# Side-chain changes in a minibinder against bacterial glutathione peroxidase

The surface of bacterial glutathione peroxidase considered here is a helical stretch rich in aromatic and aliphatic side chains, with lysines near both ends and a few loop residues alongside. The binder was a 63-residue minibinder with two helices.

Target sequence: MMSGVYDVSINNMEGRPIELSEYKGKVLLIVNVASRCGYTPQYKGLQALHEKYESKGLCILAFPCNDFADQEPGSEQEIREFCDSKYGVKFYVFAKIKIRGSSPHPLYGYLEALQFPVMRAEGVKAKLFQGFANMMFWLKVGRSPGVGEVQWNFHKFIISQEGEVKGHFASDCDPFNSKIITCIEQELGK

Starting binder sequence: MAKYFSFDSLDKSSLKEVMDKMKKFRKDVLEELLKNASGDQKDKIYEDFEEFEEFMMDFFKRQ

Folding the sequences together gives this model.
Amino acid sequence: MMSGVYDVSINNMEGRPIELSEYKGKVLLIVNVASRCGYTPQYKGLQALHEKYESKGLCILAFPCNDFADQEPGSEQEIREFCDSKYGVKFYVFAKIKIRGSSPHPLYGYLEALQFPVMRAEGVKAKLFQGFANMMFWLKVGRSPGVGEVQWNFHKFIISQEGEVKGHFASDCDPFNSKIITCIEQELGK
Amino acid sequence: MAKYFSFDSLDKSSLKEVMDKMKKFRKDVLEELLKNASGDQKDKIYEDFEEFEEFMMDFFKRQ
Repeated sequence: MMSGVYDVSINNMEGRPIELSEYKGKVLLIVNVASRCGYTPQYKGLQALHEKYESKGLCILAFPCNDFADQEPGSEQEIREFCDSKYGVKFYVFAKIKIRGSSPHPLYGYLEALQFPVMRAEGVKAKLFQGFANMMFWLKVGRSPGVGEVQWNFHKFIISQEGEVKGHFASDCDPFNSKIITCIEQELGK
Repeated sequence: MAKYFSFDSLDKSSLKEVMDKMKKFRKDVLEELLKNASGDQKDKIYEDFEEFEEFMMDFFKRQ
């Protein structure tokens, strides 16, 4: 039996532990975020996904992370204020976590250990960003990314209503990319 | 694809070297794509490269 996503505890912005098993039955979109990234405008798309799908059972779980070019340096309070004032975020943003290094948060340790293949947007911009992200990952980590590793800010994982990972999408897949939407709707229509 | 760099020696010269490698990568990708592109496809390619250039300039300004 594989240890599942529901065995993980996460901390809300106040530092209070929350068990991911509380989200059983929801389709989850798990995303690592940053407030100083060229992809930070994706908060707009994430909010729009929340507005479109929340009542149908989608739950967006956003995790601030400073590991990719130090683009999330602020405190939890500063991050919450940024999300509210700049993007009107109504989905939940959790306490800052680590993904890279010697002590990654157990959630991302689990997600990366699955080695779920990363899906990318099509086209020229995605190809250029993949090269950039590979170079920055190599610069920070000293090697190429492994299969299923989070390479940059705004990677998304989609988790079924039963807790099974169904998709892993790179930064260049904006929230309304057809690959993400197809995955969400497939899982919601079960 | 990208050249391997040591993270234990990151500094401004390392970032400049990464920028230079990115410019070459960008150029190589552009040349490959233009080989098979129609007129409409070329316009989209140049638009996408302009957007990527702005992304890179913004990123390196923040360093």

All structures and binding changes below were computed by a model, and none was measured. Every change was made in the binder, and each variant was built on and compared with the current lead, initially the starting design.

## 1. Val29Ala + Arg62Phe

The starting design could not be placed reliably on the target, so neither Val29 in helix 1 nor Arg62 in helix 2 had assignable contacts. Computed binding stayed about level. The smaller side chain and the new aromatic ring left the placement uncertain, and neither was kept.

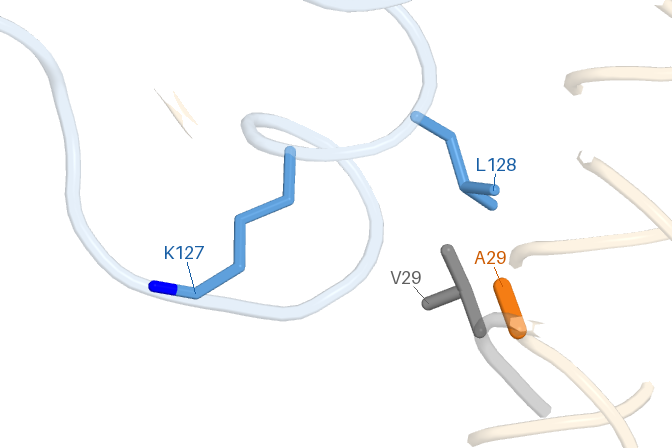
Val29Ala near target Lys127 and Leu128, with the old side chain gray, the new one orange and target residues blue. Throughout, dashed lines are the polar contacts of just the one model drawn; the text follows the consensus of the predictions, so the two can differ.

## 2. Phe7Leu + Arg62Ala

Loop residue Phe7 and helix 2 residue Arg62 had no established partners. The predicted effect was neutral. Shrinking both side chains yielded no dependable binding mode, and the starting design remained the current lead.

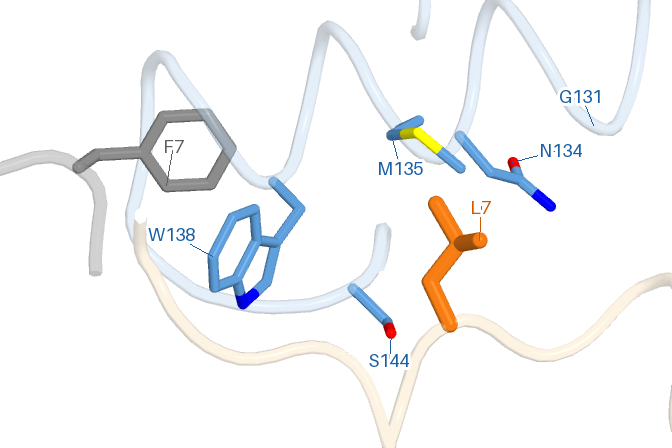
Phe7Leu, with the designs superimposed, near target Met135 and Trp138.

## 3. Glu32Pro + Phe59Gln

Neither Glu32 in helix 1 nor Phe59 in helix 2 had known contacts. The pair was expected to reduce affinity and was dropped. With the placement still unresolved, contacts offered no explanation, although proline tends to disrupt helices and glutamine gives up a large nonpolar surface.

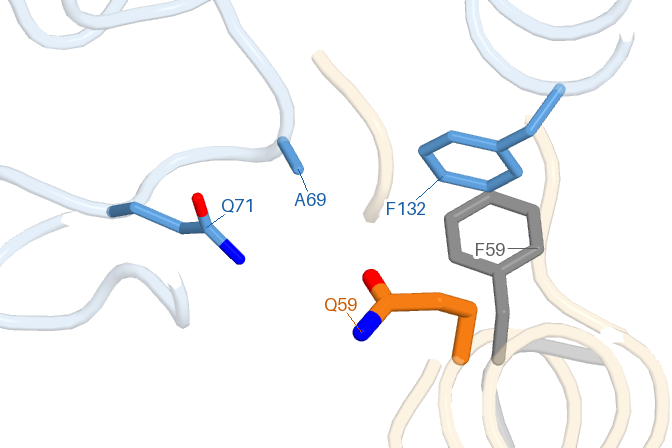
Phe59Gln, with the designs superimposed, near target Ala69, Gln71 and Phe132.

## 4. Ile45Leu + Glu51Asp

Ile45 and Glu51, both in helix 2, likewise lacked defined partners. Predicted affinity was essentially unchanged. These conservative changes preserved hydrophobicity and charge, respectively, and settled no binding mode; they were not retained.

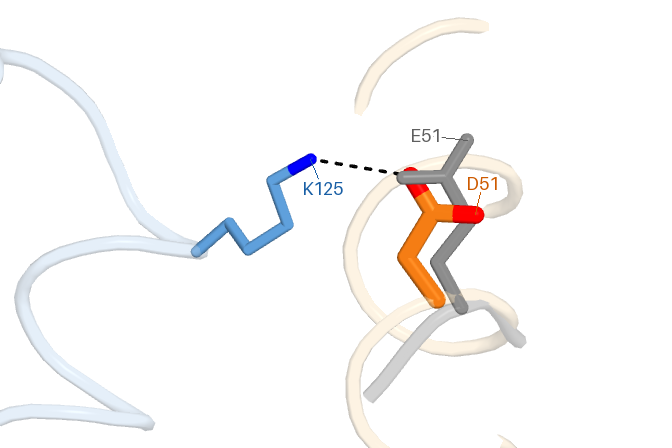
Glu51Asp near target Lys125.

## 5. Tyr4Thr

Tyr4 lay in the N-terminal loop, with no assignable contact. Replacing its ring with a small polar side chain made little difference to computed binding. The position of the binder remained uncertain, and the current lead stood.

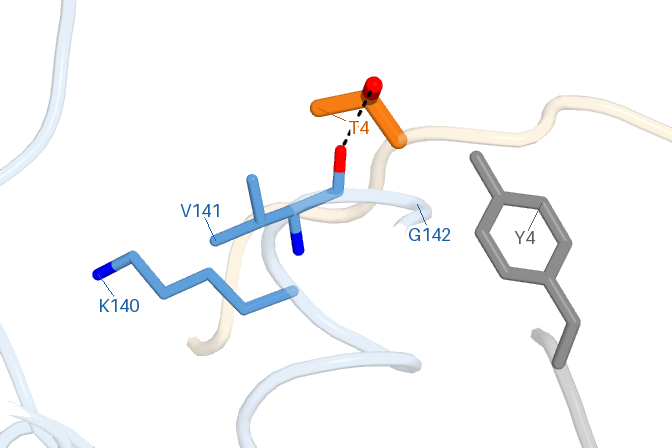
Tyr4Thr, with the designs superimposed, near target Lys140, Val141 and Gly142.

## 6. Ser13Arg + Val18Gly

Loop residue Ser13 and helix 1 residue Val18 had no defined contacts either. Computed binding went up sharply, and this variant became the current lead.

The binder now had a credible placement. Arg13 hydrogen-bonded to the backbone of target Trp138 and Leu139 and lay against both residues and Gly142. Arginine suits the end of a helix, where backbone carbonyls are often free to accept hydrogen bonds. Gly18 only grazed target Met135 and Trp138, so removing the valine may have allowed a closer approach. This variant could not separate the two contributions.

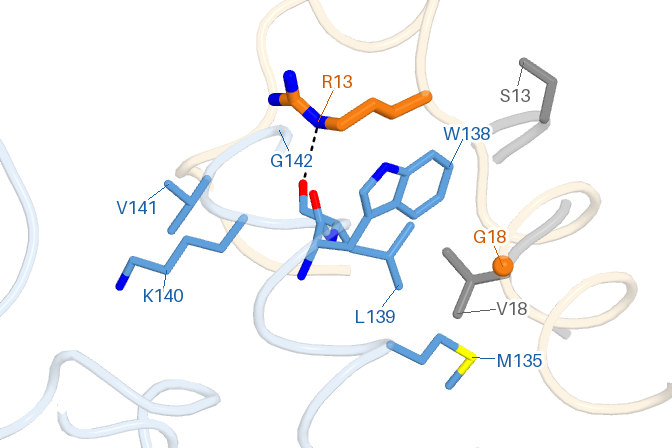
Ser13Arg + Val18Gly, with the designs superimposed, near target Met135, Trp138, Leu139 and Gly142.

## 7. Arg13Ala + Lys21Asp

Arg13 held the target backbone at Trp138 and Leu139, while Lys21 in helix 1 rested on target Trp138. The predicted effect was strongly negative, and the pair was discarded. The binder no longer had a reliable placement. Two long, positive side chains had been removed from around the same tryptophan, and neither alanine nor aspartate seems likely to cover its ring as well.

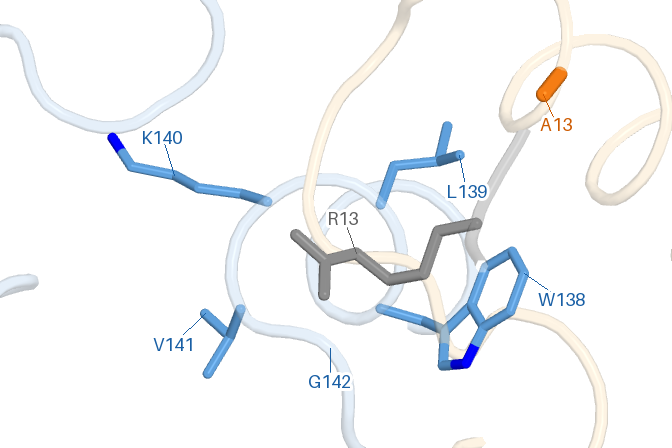
Arg13Ala, with the designs superimposed, near target Trp138, Leu139 and Gly142.

## 8. Phe52Ala + Phe60Leu

In helix 2, Phe52 contacted target Leu128 and Phe132, and Phe60 contacted target Phe132, Met135 and Met136. Computed binding went down steeply, so both phenylalanines stayed. The variant could not be positioned with confidence. Smaller side chains probably left the hydrophobic patch around target Phe132 underfilled, though the share of each change was unknown.

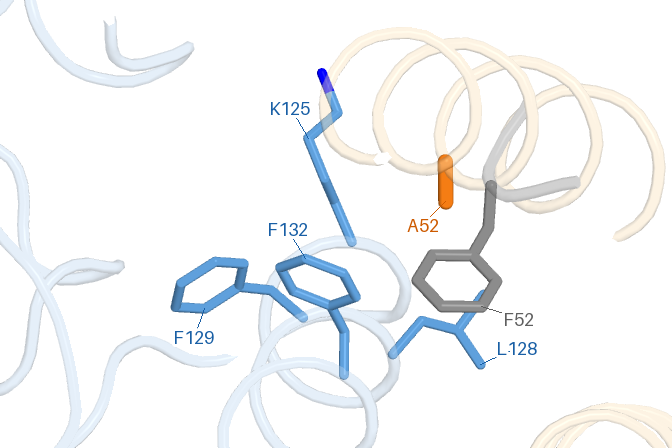
Phe52Ala near target Leu128, Phe129 and Phe132.

## 9. Lys3Tyr

Lys3, in the N-terminal loop, made no persistent contact with the target. Tyrosine here was expected to reduce affinity greatly and was not adopted. Tyr3 brushed target Ala69 and Asp70, while binder Arg13 lost its packing against target Trp138. That loss may have mattered, but the contacts did not show how the change caused it.

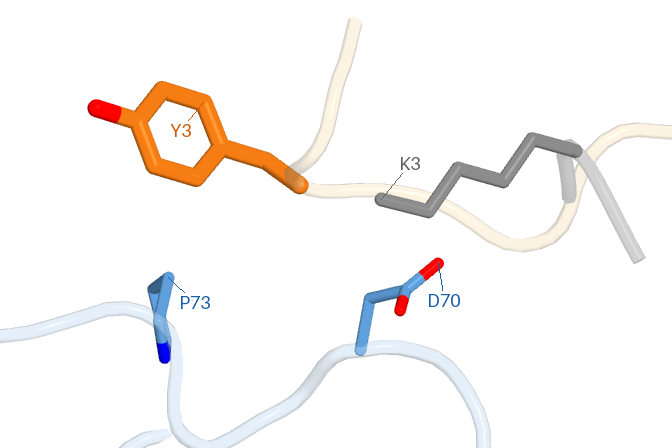
Lys3Tyr, with the designs superimposed, near target Asp70 and Pro73.

## 10. Leu15Thr

Leu15 in helix 1 had only a glancing contact with target Leu139. The predicted effect was large and negative, and leucine was retained. Thr15 kept that light contact, but the binder shifted, separating Arg13 from the packing surface of target Trp138 and Met19 from target Met135. Binder Lys44 also moved away from the like-charged target Lys125, evidently without compensating. Threonine, being branched and less suited to helices, may have disturbed the start of helix 1.

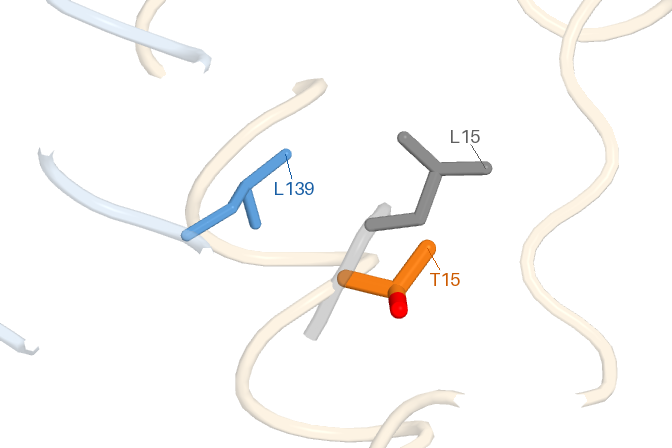
Leu15Thr beside target Leu139.

## 11. Glu17Asp + Phe55Tyr

Glu17 in helix 1 lay against target Trp138, and Phe55 in helix 2 against target Phe129 and Phe132. Computed binding went down markedly, leaving the current lead in place. The shorter Asp17 scarcely reached the tryptophan, whereas Tyr55 kept both aromatic partners. Lost reach, a hydroxyl in nonpolar surroundings, or both could have been responsible.

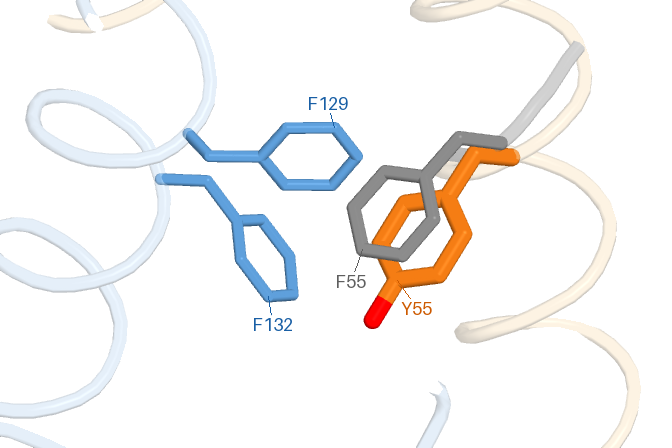
Phe55Tyr beside target Phe129 and Phe132.

## 12. Arg13Ser + Phe59Val

Arg13 bonded to the end of the target helix, and Phe59 in helix 2 touched target Ala69, Phe132, Met136 and Trp152. A large drop in affinity was predicted, and the pair was rejected.

Ser13 made no lasting contact, and Val59 reached only target Phe132 and Trp152. The binder moved, and its Glu17 left target Trp138. Binder Phe5 gained a contact with target Gly131 and a backbone hydrogen bond to Asn134, and binder Ser6 bonded to target Ser144. These gains apparently could not offset the shortening of two interface side chains.

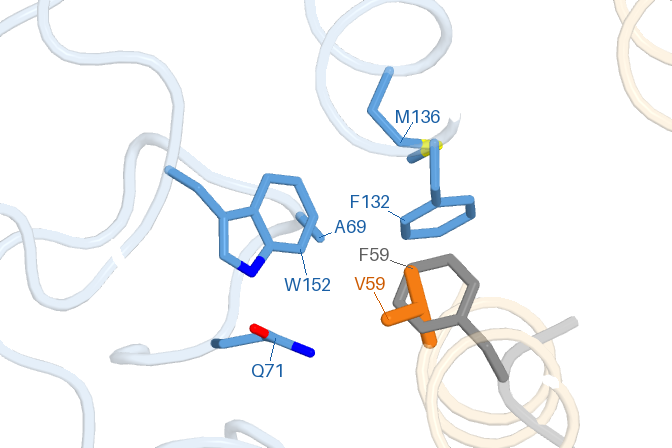
Phe59Val near target Ala69, Phe132, Met136 and Trp152.

## 13. Phe5Pro

Loop residue Phe5 had no stable partner on the target. With proline, computed binding went down substantially, and the change was dropped. Pro5 just reached target Lys140. The binder shifted, bringing its Phe7 onto target Met136 and its Leu10 onto target Leu139, but Arg13 no longer lay against target Trp138. Proline may have redirected the loop leading to that arginine.

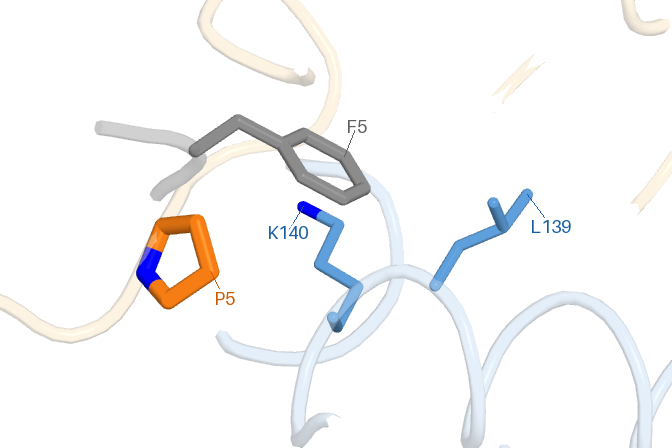
Phe5Pro near target Leu139 and Lys140.

## 14. Arg13Ala

This variant changed only Arg13, which contacted target Trp138, Leu139 and Gly142. The predicted effect was negative, and arginine was kept. Ala13 still touched target Trp138 but lost the other contacts and the backbone hydrogen bonds, supporting a contribution from arginine itself. The decline was milder than in variant 7, suggesting that Lys21Asp had added a cost there.

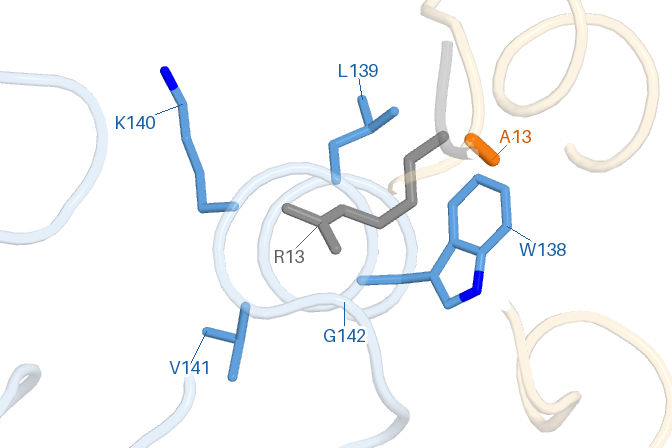
Arg13Ala near target Trp138, Leu139 and Gly142.

## 15. Phe25Lys + Phe55Tyr

Phe25 in helix 1 covered target Lys127, Leu128 and Gly131, and Phe55 met target Phe129 and Phe132. Together the changes were expected to reduce affinity severely, and neither was carried forward. No trustworthy placement remained. Lys25 would have put a positive charge on a largely nonpolar site beside target Lys127, a plausible penalty. Phe55Tyr was again paired with another change, so its own effect stayed unresolved.

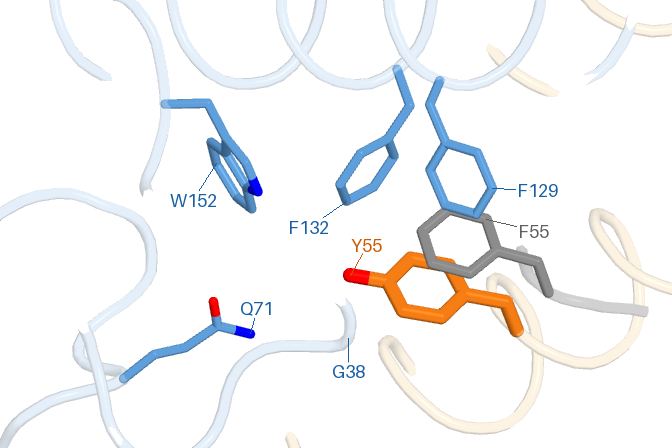
Phe55Tyr near target Phe129, Phe132 and Trp152.

## 16. Met22Tyr

Met22 in helix 1 sat against target Gly131, Phe132 and Met135. Tyrosine was expected to enhance affinity, and the variant became the current lead.

Tyr22 contacted target Gly131 and Phe132 but not Met135. Elsewhere, binder Phe52 gained target Phe129, Phe25 lost target Leu128, and Lys44 moved away from target Lys125. A flat ring may fit well over the space left by a glycine and beside a phenylalanine, and reduced charge repulsion may also have helped.

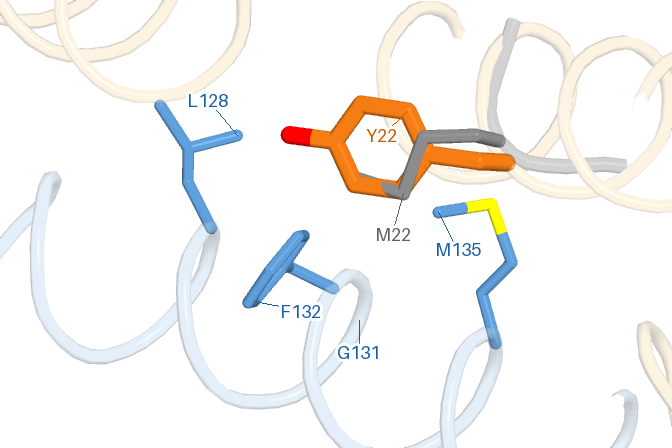
Met22Tyr near target Leu128, Gly131, Phe132 and Met135.

## 17. Glu17Lys

Glu17 in helix 1 rested on target Trp138. Reversing its charge had a strongly negative predicted effect, and glutamate was retained. Lys17 still met the tryptophan, but the binder shifted: Leu10 gained target Leu139, while Phe60 lost target Met135 and Met136. A third positive charge among binder Arg13 and Lys21 may have unsettled this region. Taken with variant 11, this hinted that both length and negative charge mattered here.

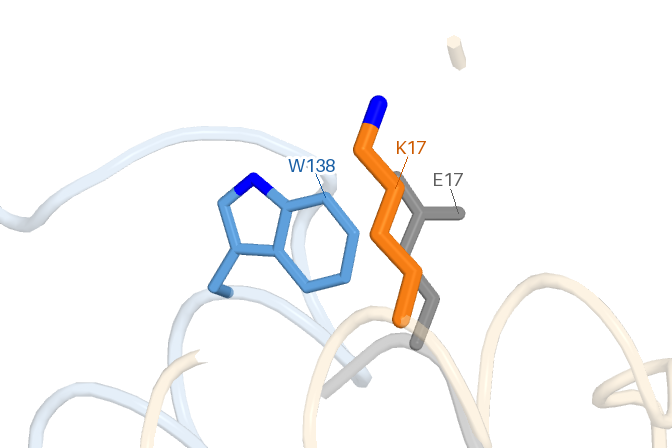
Glu17Lys beside target Trp138.

## The final design and what the target favors

The best design was variant 16, carrying Ser13Arg + Val18Gly + Met22Tyr. Its computed binding was far above that of the start, and its interface was modelled with confidence.

Final binder sequence: MAKYFSFDSLDKRSLKEGMDKYKKFRKDVLEELLKNASGDQKDKIYEDFEEFEEFMMDFFKRQ

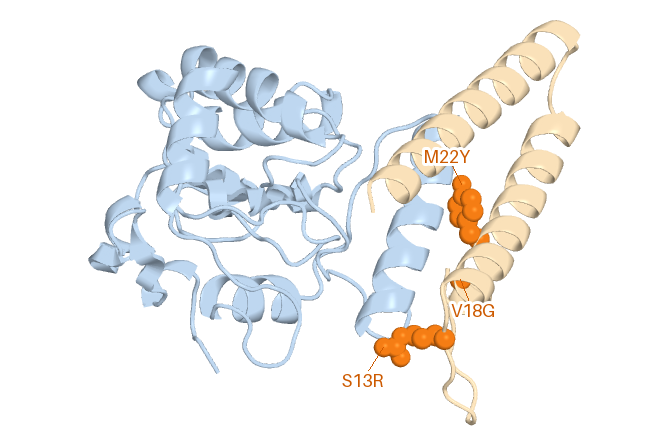
The final complex, with the target pale blue, the binder pale orange and side chains that differ from the start as orange spheres.

The predictions favored large hydrophobic side chains around target Phe132, supplied by binder Tyr22, Phe52, Phe55, Met56, Phe59 and Phe60, with Phe25 over target Lys127 and Gly131. Of these, only position 22 was tested alone, and tyrosine was preferred to methionine.

At the end of the target helix, they favored arginine at binder position 13, bonding to the backbone of target Trp138 and Leu139, with the long side chains of binder Glu17 and Lys21 against the tryptophan. Gly18 accompanied the large gain but was never isolated. Toward the other end, binder Val29, Leu33, Asp48 and Phe49 lay along target Val124, Lys125, Lys127 and Leu128, and binder Glu51 formed a salt bridge with target Lys125. The value of these contacts was not tested in a well-placed design.

The predictions disfavored shortening Arg13, placing lysine at position 17, and combinations that shrank the interface phenylalanines or made them polar. They also argued against treating binder Lys3, Phe5 and Leu15 as free positions: despite little or no target contact, the change tried at each cost Arg13 its packing against target Trp138.